# Fitting a minibinder to a bacterial dehydratase

The target is a protein annotated as a dehydratase, from Acidimicrobiales, and the chain shown may be a single domain of it.

Target sequence: MIELSPLIGTDIPTLTINSVDESRMKTMAALLRDPYPVHWDHEANKQIGIGNKVINQGPLNLSYIANMLIYWQGPTCIKRLKAKFLKPVFGGDTVIAGGKVLEVLDDASSLVNCDIWLSRDQQTVVSGVAEIIITRK

The site spans an exposed strand (K79 to F85), a helical face running from P59 to I70, and a neighboring helix and loop from R24 to H39. The binder has 87 residues, with a strand near its N-terminus followed by helices.

Starting binder sequence: GEIEVDFNLKFPNLSDPEEAVKFFEEMIEEIESGSISDEKAQKAVFIMALFLGANGDENKEVIKAASRFLRVAEKKGIDLSEFYELF

Computed backbone of the complex, before any changes:
Amino acid sequence: MIELSPLIGTDIPTLTINSVDESRMKTMAALLRDPYPVHWDHEANKQIGIGNKVINQGPLNLSYIANMLIYWQGPTCIKRLKAKFLKPVFGGDTVIAGGKVLEVLDDASSLVNCDIWLSRDQQTVVSGVAEIIITRK
Amino acid sequence: GEIEVDFNLKFPNLSDPEEAVKFFEEMIEEIESGSISDEKAQKAVFIMALFLGANGDENKEVIKAASRFLRVAEKKGIDLSEFYELF
């Protein structure tokens, strides 16, 4: 049984999204029937001062962090996820998901608490915490 | 904005399109049978969003299943507007 305490303070392997995909913003908006054009209409956004760019939906931003966690500990590892969306993420942005193990919450269930974030140009655009079930070999 | 998602649900394999389709079909069945809570249905919407982020436009069958699920969830009264937030 692998001890969990050595994980405290370690970094989660990062996940880099080289260019935030604008087509997924359109798909998400269509699925949700989201009427707000900020996710797909560059011209409308230009007119309201956002510029010639579109804003990613919060759930899609969160998906990059979730993917980092799943690559790290497997597809069923996420017990809880809490996030605050601090700054907009634009189509075409390069963003990096990262995290750090903070503490062991419950050794019997292999549960740890992690700091998590999404960054752009070394600025945090999403921050939060995740409770992750660690796979013990 | 701020989001909190609690996954008391079994979290499906986000890299497996067949599991995604099965997951959404199971959620539809639970909604239609009246056995699903509003909370569970809302969490399934977040799982759909995570699947789209992971698998996206690459699998039409996942998109179709997700679309069917969302229409059934709306008919049950789930408010999808809470998922529109920018930040």

Every structure and binding effect here is a computed estimate, which only experiments could confirm. Each round applies mutations to the incumbent, the best binder so far. They arrive in groups, so an outcome belongs to the whole group.

## Helix 2 and the binder's two ends

What do E2D, L52R, E58G and R71G do to the starting binder? Computed binding goes down. The shorter D2 loses the salt bridge to the target's K82, and G71 gives up a hydrogen bond to the backbone of target L31. R52 still reaches the target's T27 and M28 but leaves L60, and its charge may suit that largely nonpolar patch poorly.

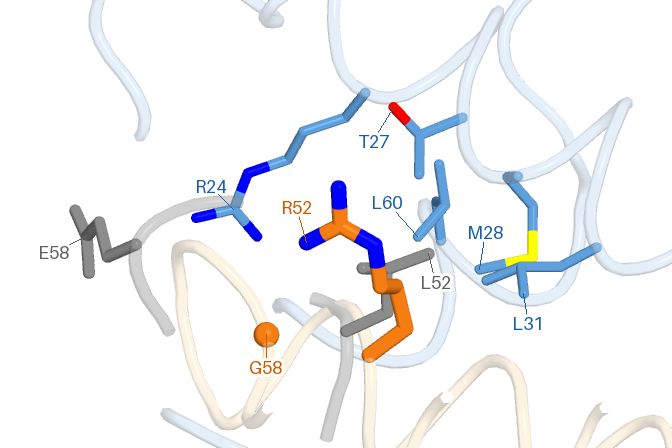
L52R and E58G with target R24, T27, M28, L31 and L60; old side chains are gray, new ones orange and target residues blue. Dashes in these pictures mark polar contacts in a single prediction; the text counts only contacts that most of the models share.

How does the binder fare with E2G, F83E, Y84F and F87E? The modelled interface deteriorates. Without its hydroxyl, F84 no longer hydrogen-bonds to the backbone of the target's L32 and R33. Glutamates replace rings that rested on target L32 and around P88, keeping little contact, while G2 forfeits the salt bridge to target K82.

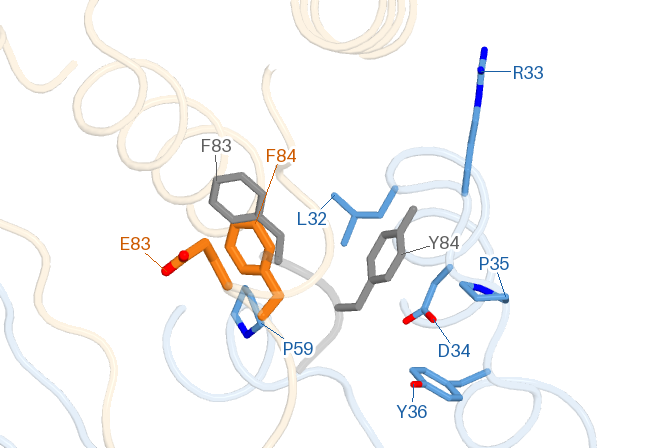
Y84F and F83E beside target L32, R33, D34 and P35.

Is there room in helix 2 for L52F and G53L? Apparently so, since computed binding holds about level. F52 stays on the target's T27 and M28 but leaves L60. L53 exchanges a backbone hydrogen bond to target R24 for packing against S63, Y64 and N67, so gains and losses may cancel.

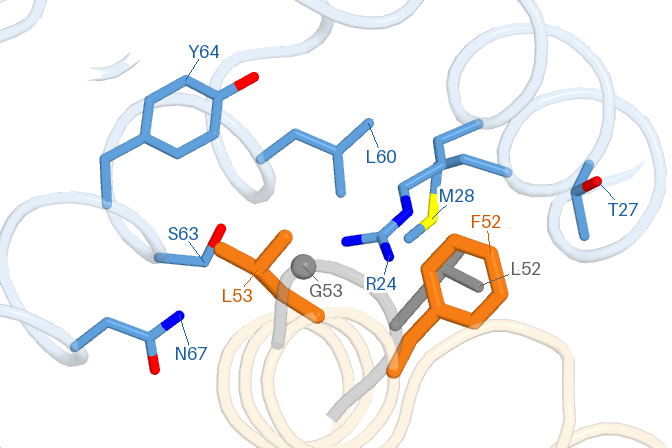
L52F and G53L among target R24, T27, M28, S63, Y64 and N67.

What about Y84K and F87Y, at the C-terminus? The modelled interface is essentially unchanged in quality. Lysine can donate hydrogen bonds too, and K84 keeps those to the backbone of the target's L32 and R33. Y87 moves from the target's F85, K87 and P88 to H39, I55 and Q57.

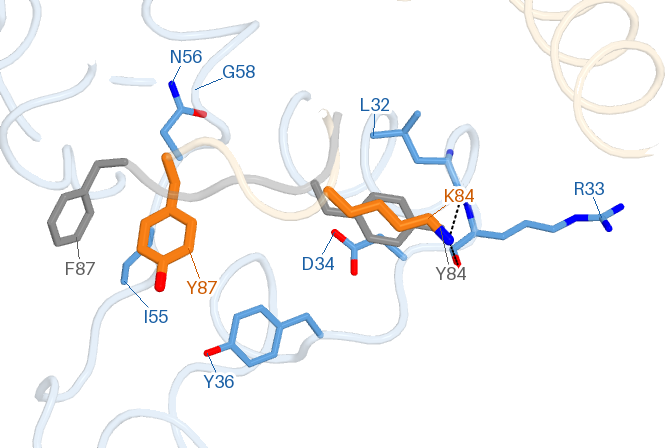
F87Y and Y84K near target L32, R33, D34 and I55.

## Around helix 2 and the strand

What follows from D57T and E58L, in the loop after helix 2? Computed binding goes up, and both mutations are carried forward. T57 gives up the aspartate's hydrogen bond to the target's T27, but L58 lies against R24 and T27, where the glutamate had no lasting contact. The backbone of binder G53 also switches its hydrogen bond from target R24 to S63, so the benefit may involve the whole segment settling differently.

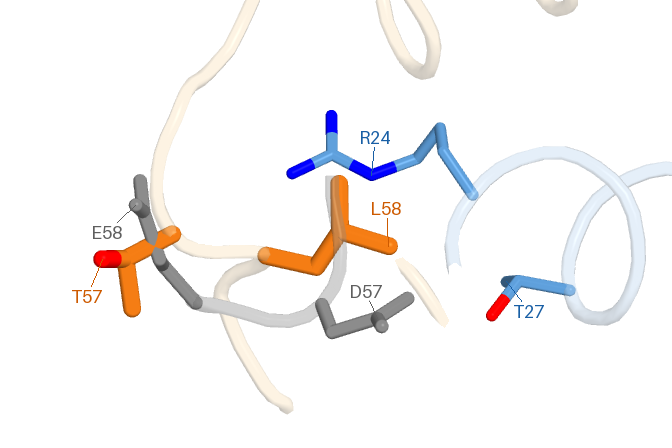
E58L and D57T by target R24 and T27, with the old binder overlaid on the new pose.

How do N8K, F11Y, L50A and L58M compare with the new incumbent? The modelled interface deteriorates. A50 gains a backbone hydrogen bond to the target's N67 but loses leucine's packing on L62 and S63, a plausible cost of shrinking the side chain. Y11 shifts from target I78 to I70 and P75, M58 keeps only target R24, and position 8 stays out of contact.

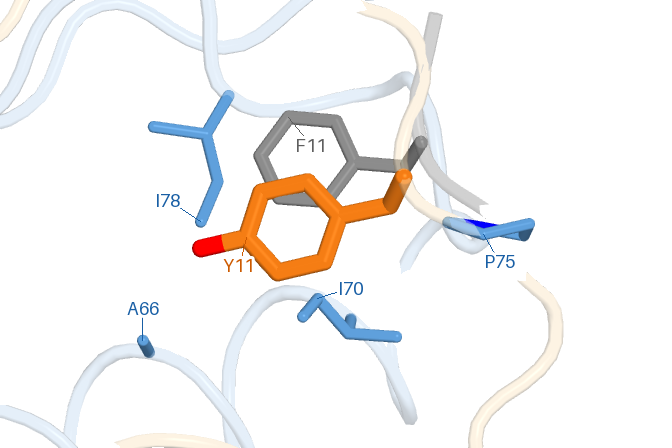
F11Y near target I70, P75 and I78, with the old binder overlaid on the new pose.

Can the binder take L14N and G53R? Computed binding goes down sharply, and the complex cannot be placed with confidence. In the incumbent, L14 touches the target's I70 and G53 hydrogen-bonds to S63. Losing a nonpolar contact or bringing a positive charge near target R24 could hurt, but there are no reliable new contacts to check.

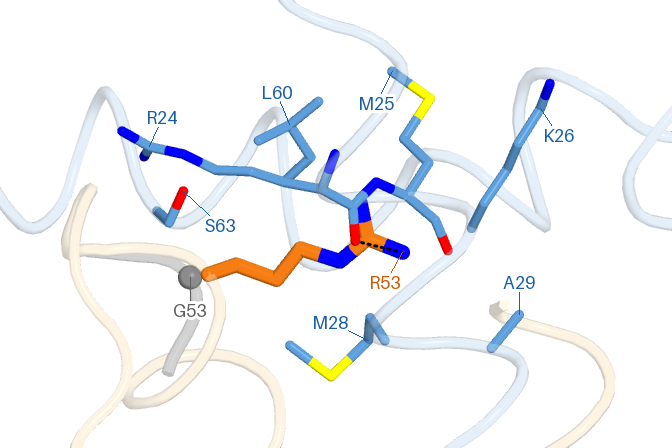
G53R with target R24, M28, L60 and S63.

What happens with V5W, A49N, G53E and F83L? The modelled interface deteriorates badly. E53 does form a salt bridge with the target's R24, and N49 hydrogen-bonds to the backbone of P59. However, L83 loses the ring's contact with target L32, and W5 only grazes L81, as valine did. The new polar bonds may not repay the cost of burying polar groups.

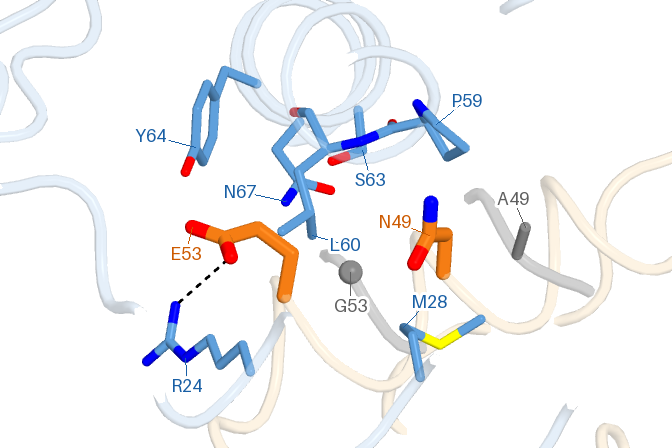
G53E and A49N among target R24, M28, P59, L60 and Y64.

Where do V5Y, on the strand, and L70S, in helix 3, leave the design? Computed binding goes up, and this version becomes the incumbent. Y5 reaches the target's L62, which valine did not. S70 stays against target L31 and adds hydrogen bonds to its backbone and to R33, suggesting that a small hydroxyl suits this edge of the site.

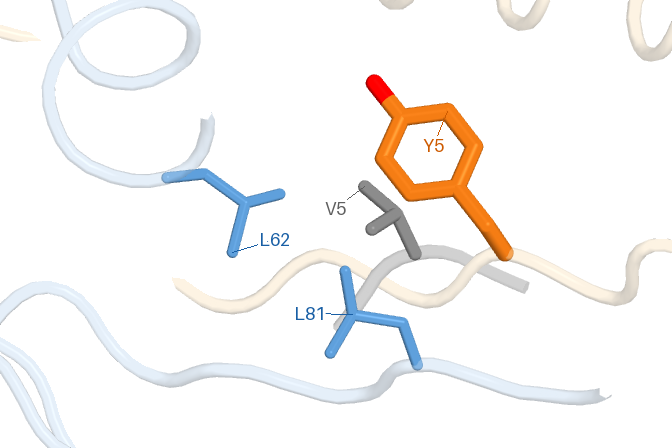
V5Y beside target L62 and L81, with the old binder overlaid on the new pose.

Do F51L and L58K make a difference? Computed binding stays about where it is. F51 only brushed the target's R24, so leucine has little to lose. K58 drops out of contact with that same arginine, which suggests that packing from position 58 is dispensable here.

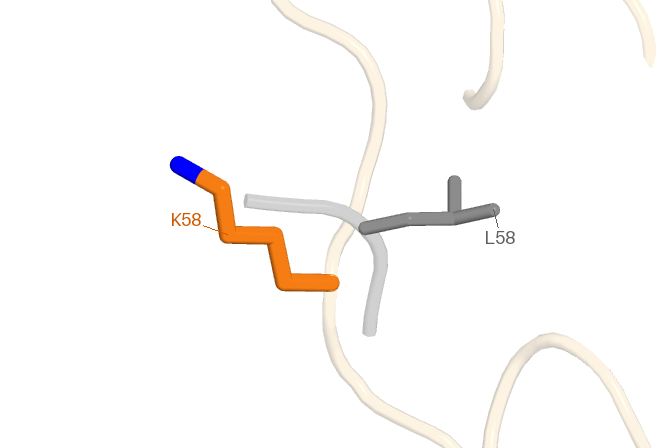
L58K, with the old binder overlaid on the new pose and no target residue near enough to draw.

What is the effect of D6Y and L52N? The modelled interface deteriorates. Y6 gains packing and a hydrogen bond at the target's R80, and N52 adds a hydrogen bond to the backbone of R24. But N52 leaves target M28, and binder S70 loses its bond to target R33. Nonpolar cover over the methionine may matter more than the added bonds.

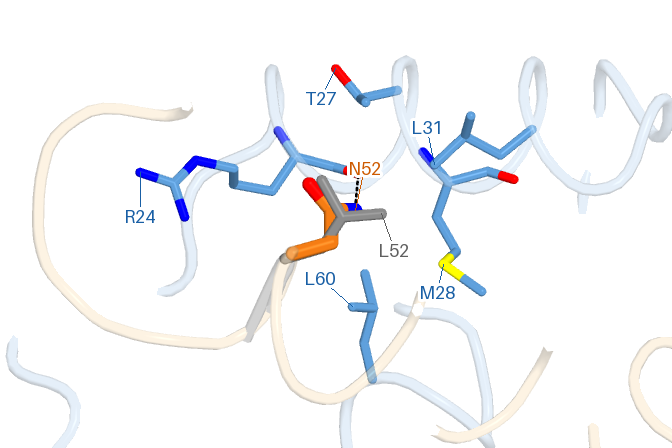
L52N against target R24, T27, M28 and L60.

How about L50I and A54L, both in helix 2? The modelled interface neither improves nor deteriorates appreciably. I50 keeps its contact with the target's A66 and its backbone bond to N67, trading I70 for S63. L54 makes the same backbone bond to target R24 as alanine, with no new packing to show for its size.

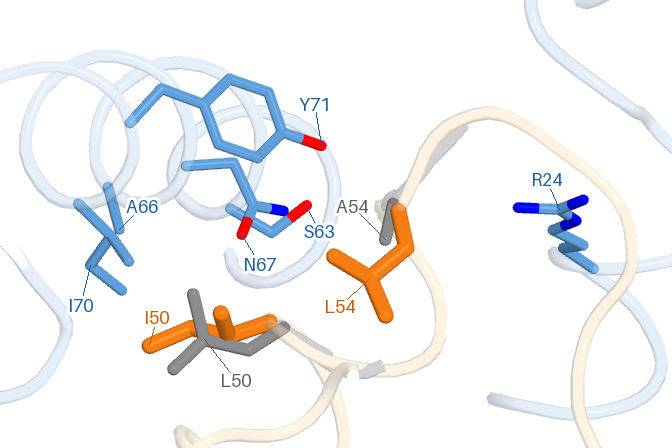
L50I and A54L near target R24, S63, A66, N67 and I70.

What comes of G1E, F46W, G53E and N55T? Computed binding drops a long way. W46 leaves the target's A66 to spread over G58, P59, L62 and F85, and E53 presses on S63 and Y64 without a salt bridge. Positions 1 and 55 contribute little before or after. Binder A49 and L50 lose backbone bonds to target S63 and N67, hinting that the larger side chains unseat helix 2.

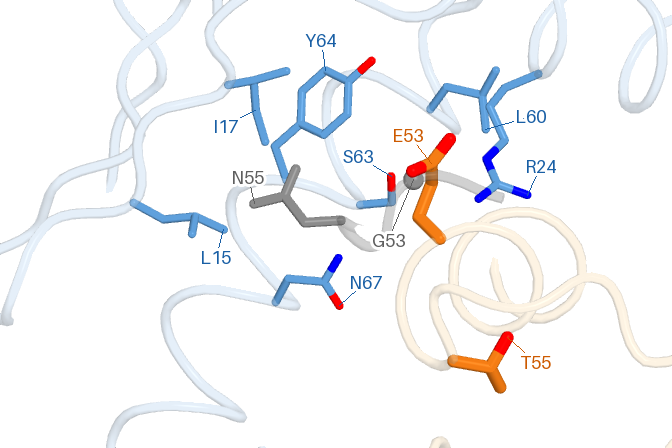
G53E and N55T with target I17, R24, S63, Y64 and N67.

## The strand, the helical face and the C-terminus

How does the incumbent respond to F7I, M48L, A54V and F87Y? The modelled interface improves greatly, and all these mutations are kept. Where F7 only skimmed the target's strand, I7 pairs backbone to backbone with L81 and packs against it. V54 swaps a backbone bond to target R24 for packing on N67 and I70. Both are beta-branched, a shape that favors strands and can fill shallow hollows.

Meanwhile, L48 keeps target L31 but leaves M28, and Y87 rests on target I55 and P88. F87Y also appeared in a neutral round, so the tyrosine cannot be assumed to explain the gain.

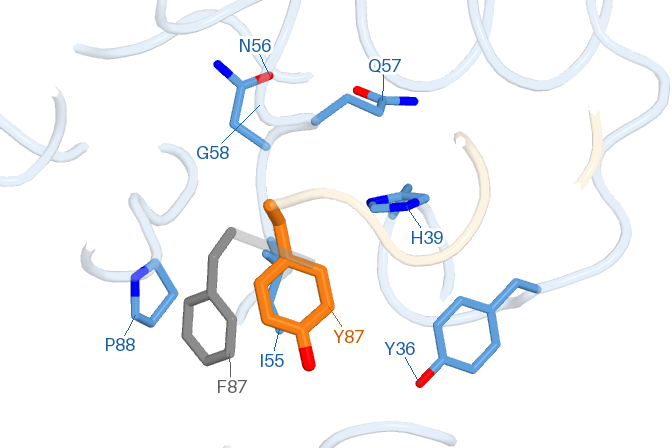
F87Y near target H39, I55, Q57 and P88.

What do the tryptophans of F46W and T57W bring? Computed binding goes down steeply. W57 finds no stable partner where threonine grazed the target's R24, while W46 adds target L62 to its contacts with P59 and F85. Binder A49 and L50 come off target L60 and A66, so the bigger ring may again be displacing helix 2.

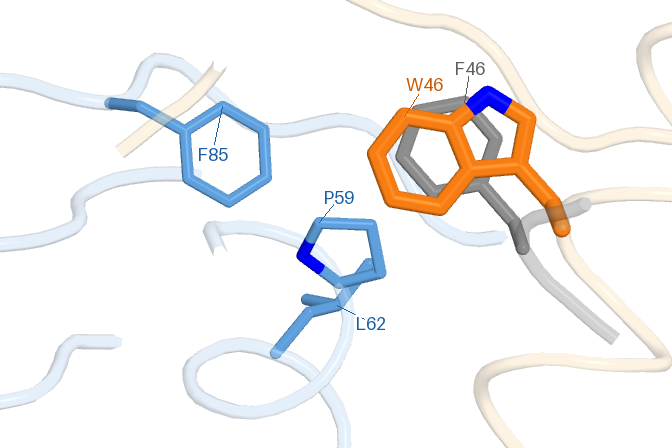
F46W against target P59, L62 and F85.

What if E74D is paired with Y84K? The modelled interface deteriorates severely. The shorter D74 touches the target's R33 but loses the salt bridge. K84 bonds to target D34 and H39, yet gives up the backbone hydrogen bonds to L32 and R33. Lysine kept those in the earlier neutral round, so the damage may come from loosening both holds on this loop together.

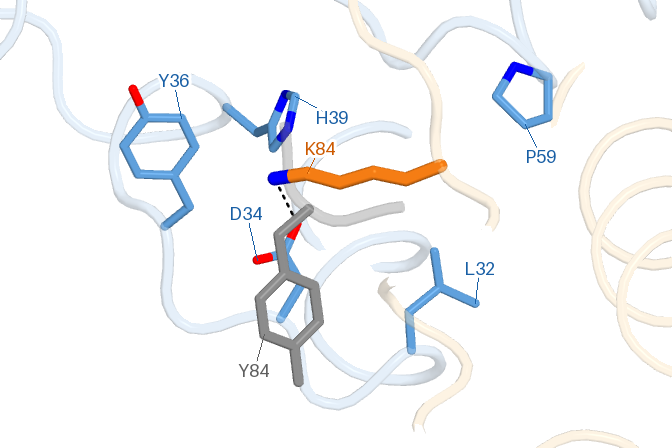
Y84K by target L32, D34 and H39, with the old binder overlaid on the new pose.

How do L9M, N13P, L52Q and G53P play out? Computed binding falls heavily. Q52 abandons leucine's packing on the target's T27, M28, L31 and L60 for a backbone bond to N67. P53 hydrogen-bonds to target R24 through its backbone, but proline lacks an amide hydrogen and may distort the helix. P13 loses target P75, and position 9 remains marginal.

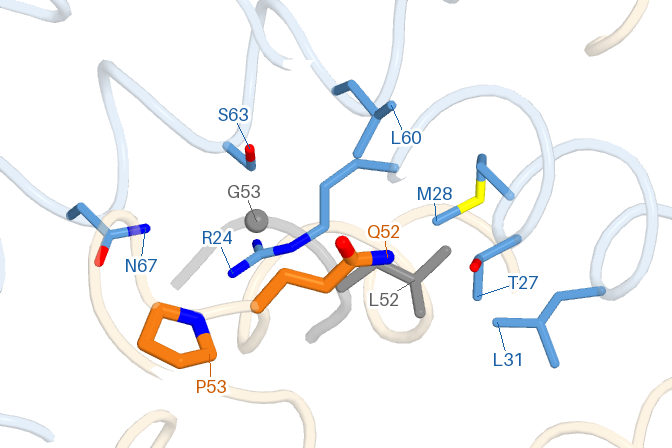
L52Q and G53P among target R24, T27, M28, L31, L60 and N67.

What changes with L14M and V54T? The modelled interface deteriorates markedly, and the binder shifts position. M14 loses leucine's light touch on the target's I70 and P75. T54 has valine's shape with a hydroxyl replacing a methyl, and it leaves target N67 and I70 for a backbone bond to R24. Binder F11 also comes off the target's strand, so small substitutions can have distant effects.

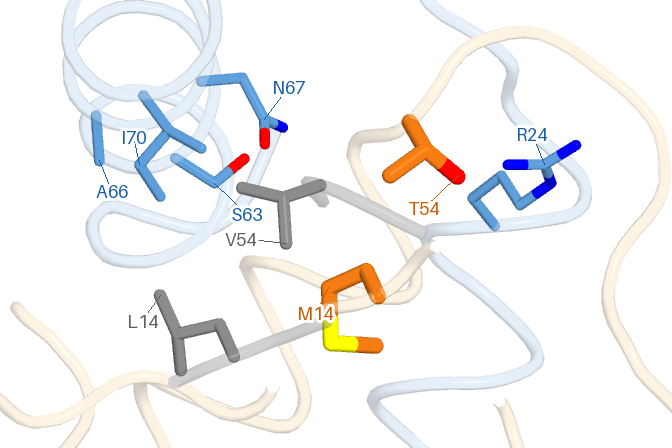
V54T and L14M with target R24, A66, N67 and I70.

## What the target wants

The best design combines D57T, E58L, V5Y, L70S, F7I, M48L, A54V and F87Y. Its computed binding is far better than the starting binder's, and its interface is predicted with confidence.

Final binder sequence: GEIEYDINLKFPNLSDPEEAVKFFEEMIEEIESGSISDEKAQKAVFILALFLGVNGTLNKEVIKAASRFSRVAEKKGIDLSEFYELY

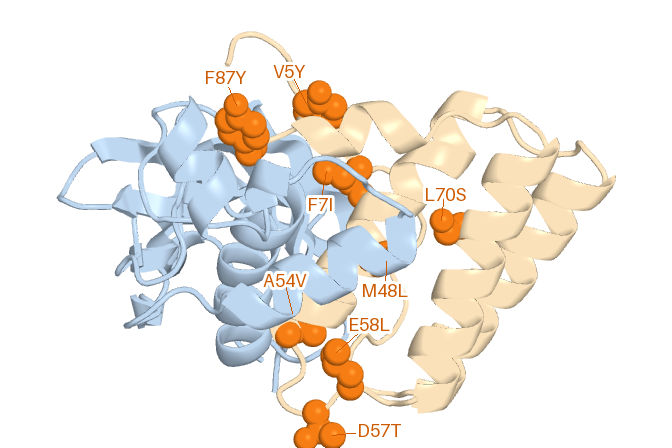
The final complex, with the target pale blue, the binder pale orange and side chains that differ from the start as orange spheres.

The predictions favor a binder that pairs with the target's strand, here through the backbones of Y5 and I7 at target A83 and L81. Binder F11 lays an aromatic ring alongside, and D6 supplies an acid for target R80.

On helix 2, they favor nonpolar side chains of measured size: phenylalanine at 46 against target P59 and F85, alanine at 49, leucine or isoleucine at 50, leucine or phenylalanine at 52 over target M28, and valine at 54 against target I70. Around the target's L31 to H39, they favor polar partners: a small hydroxyl at binder position 70, a full-length glutamate at 74, and a hydrogen-bond donor such as tyrosine at 84.

The predictions argue against tryptophan at binder position 46, polar or charged residues at 52, charge or proline at 53, and replacing the ring at 83, though each was tried only alongside other mutations. They also warn against trading nonpolar packing for an extra hydrogen bond or salt bridge, an exchange that recurs among the designs with weaker computed binding.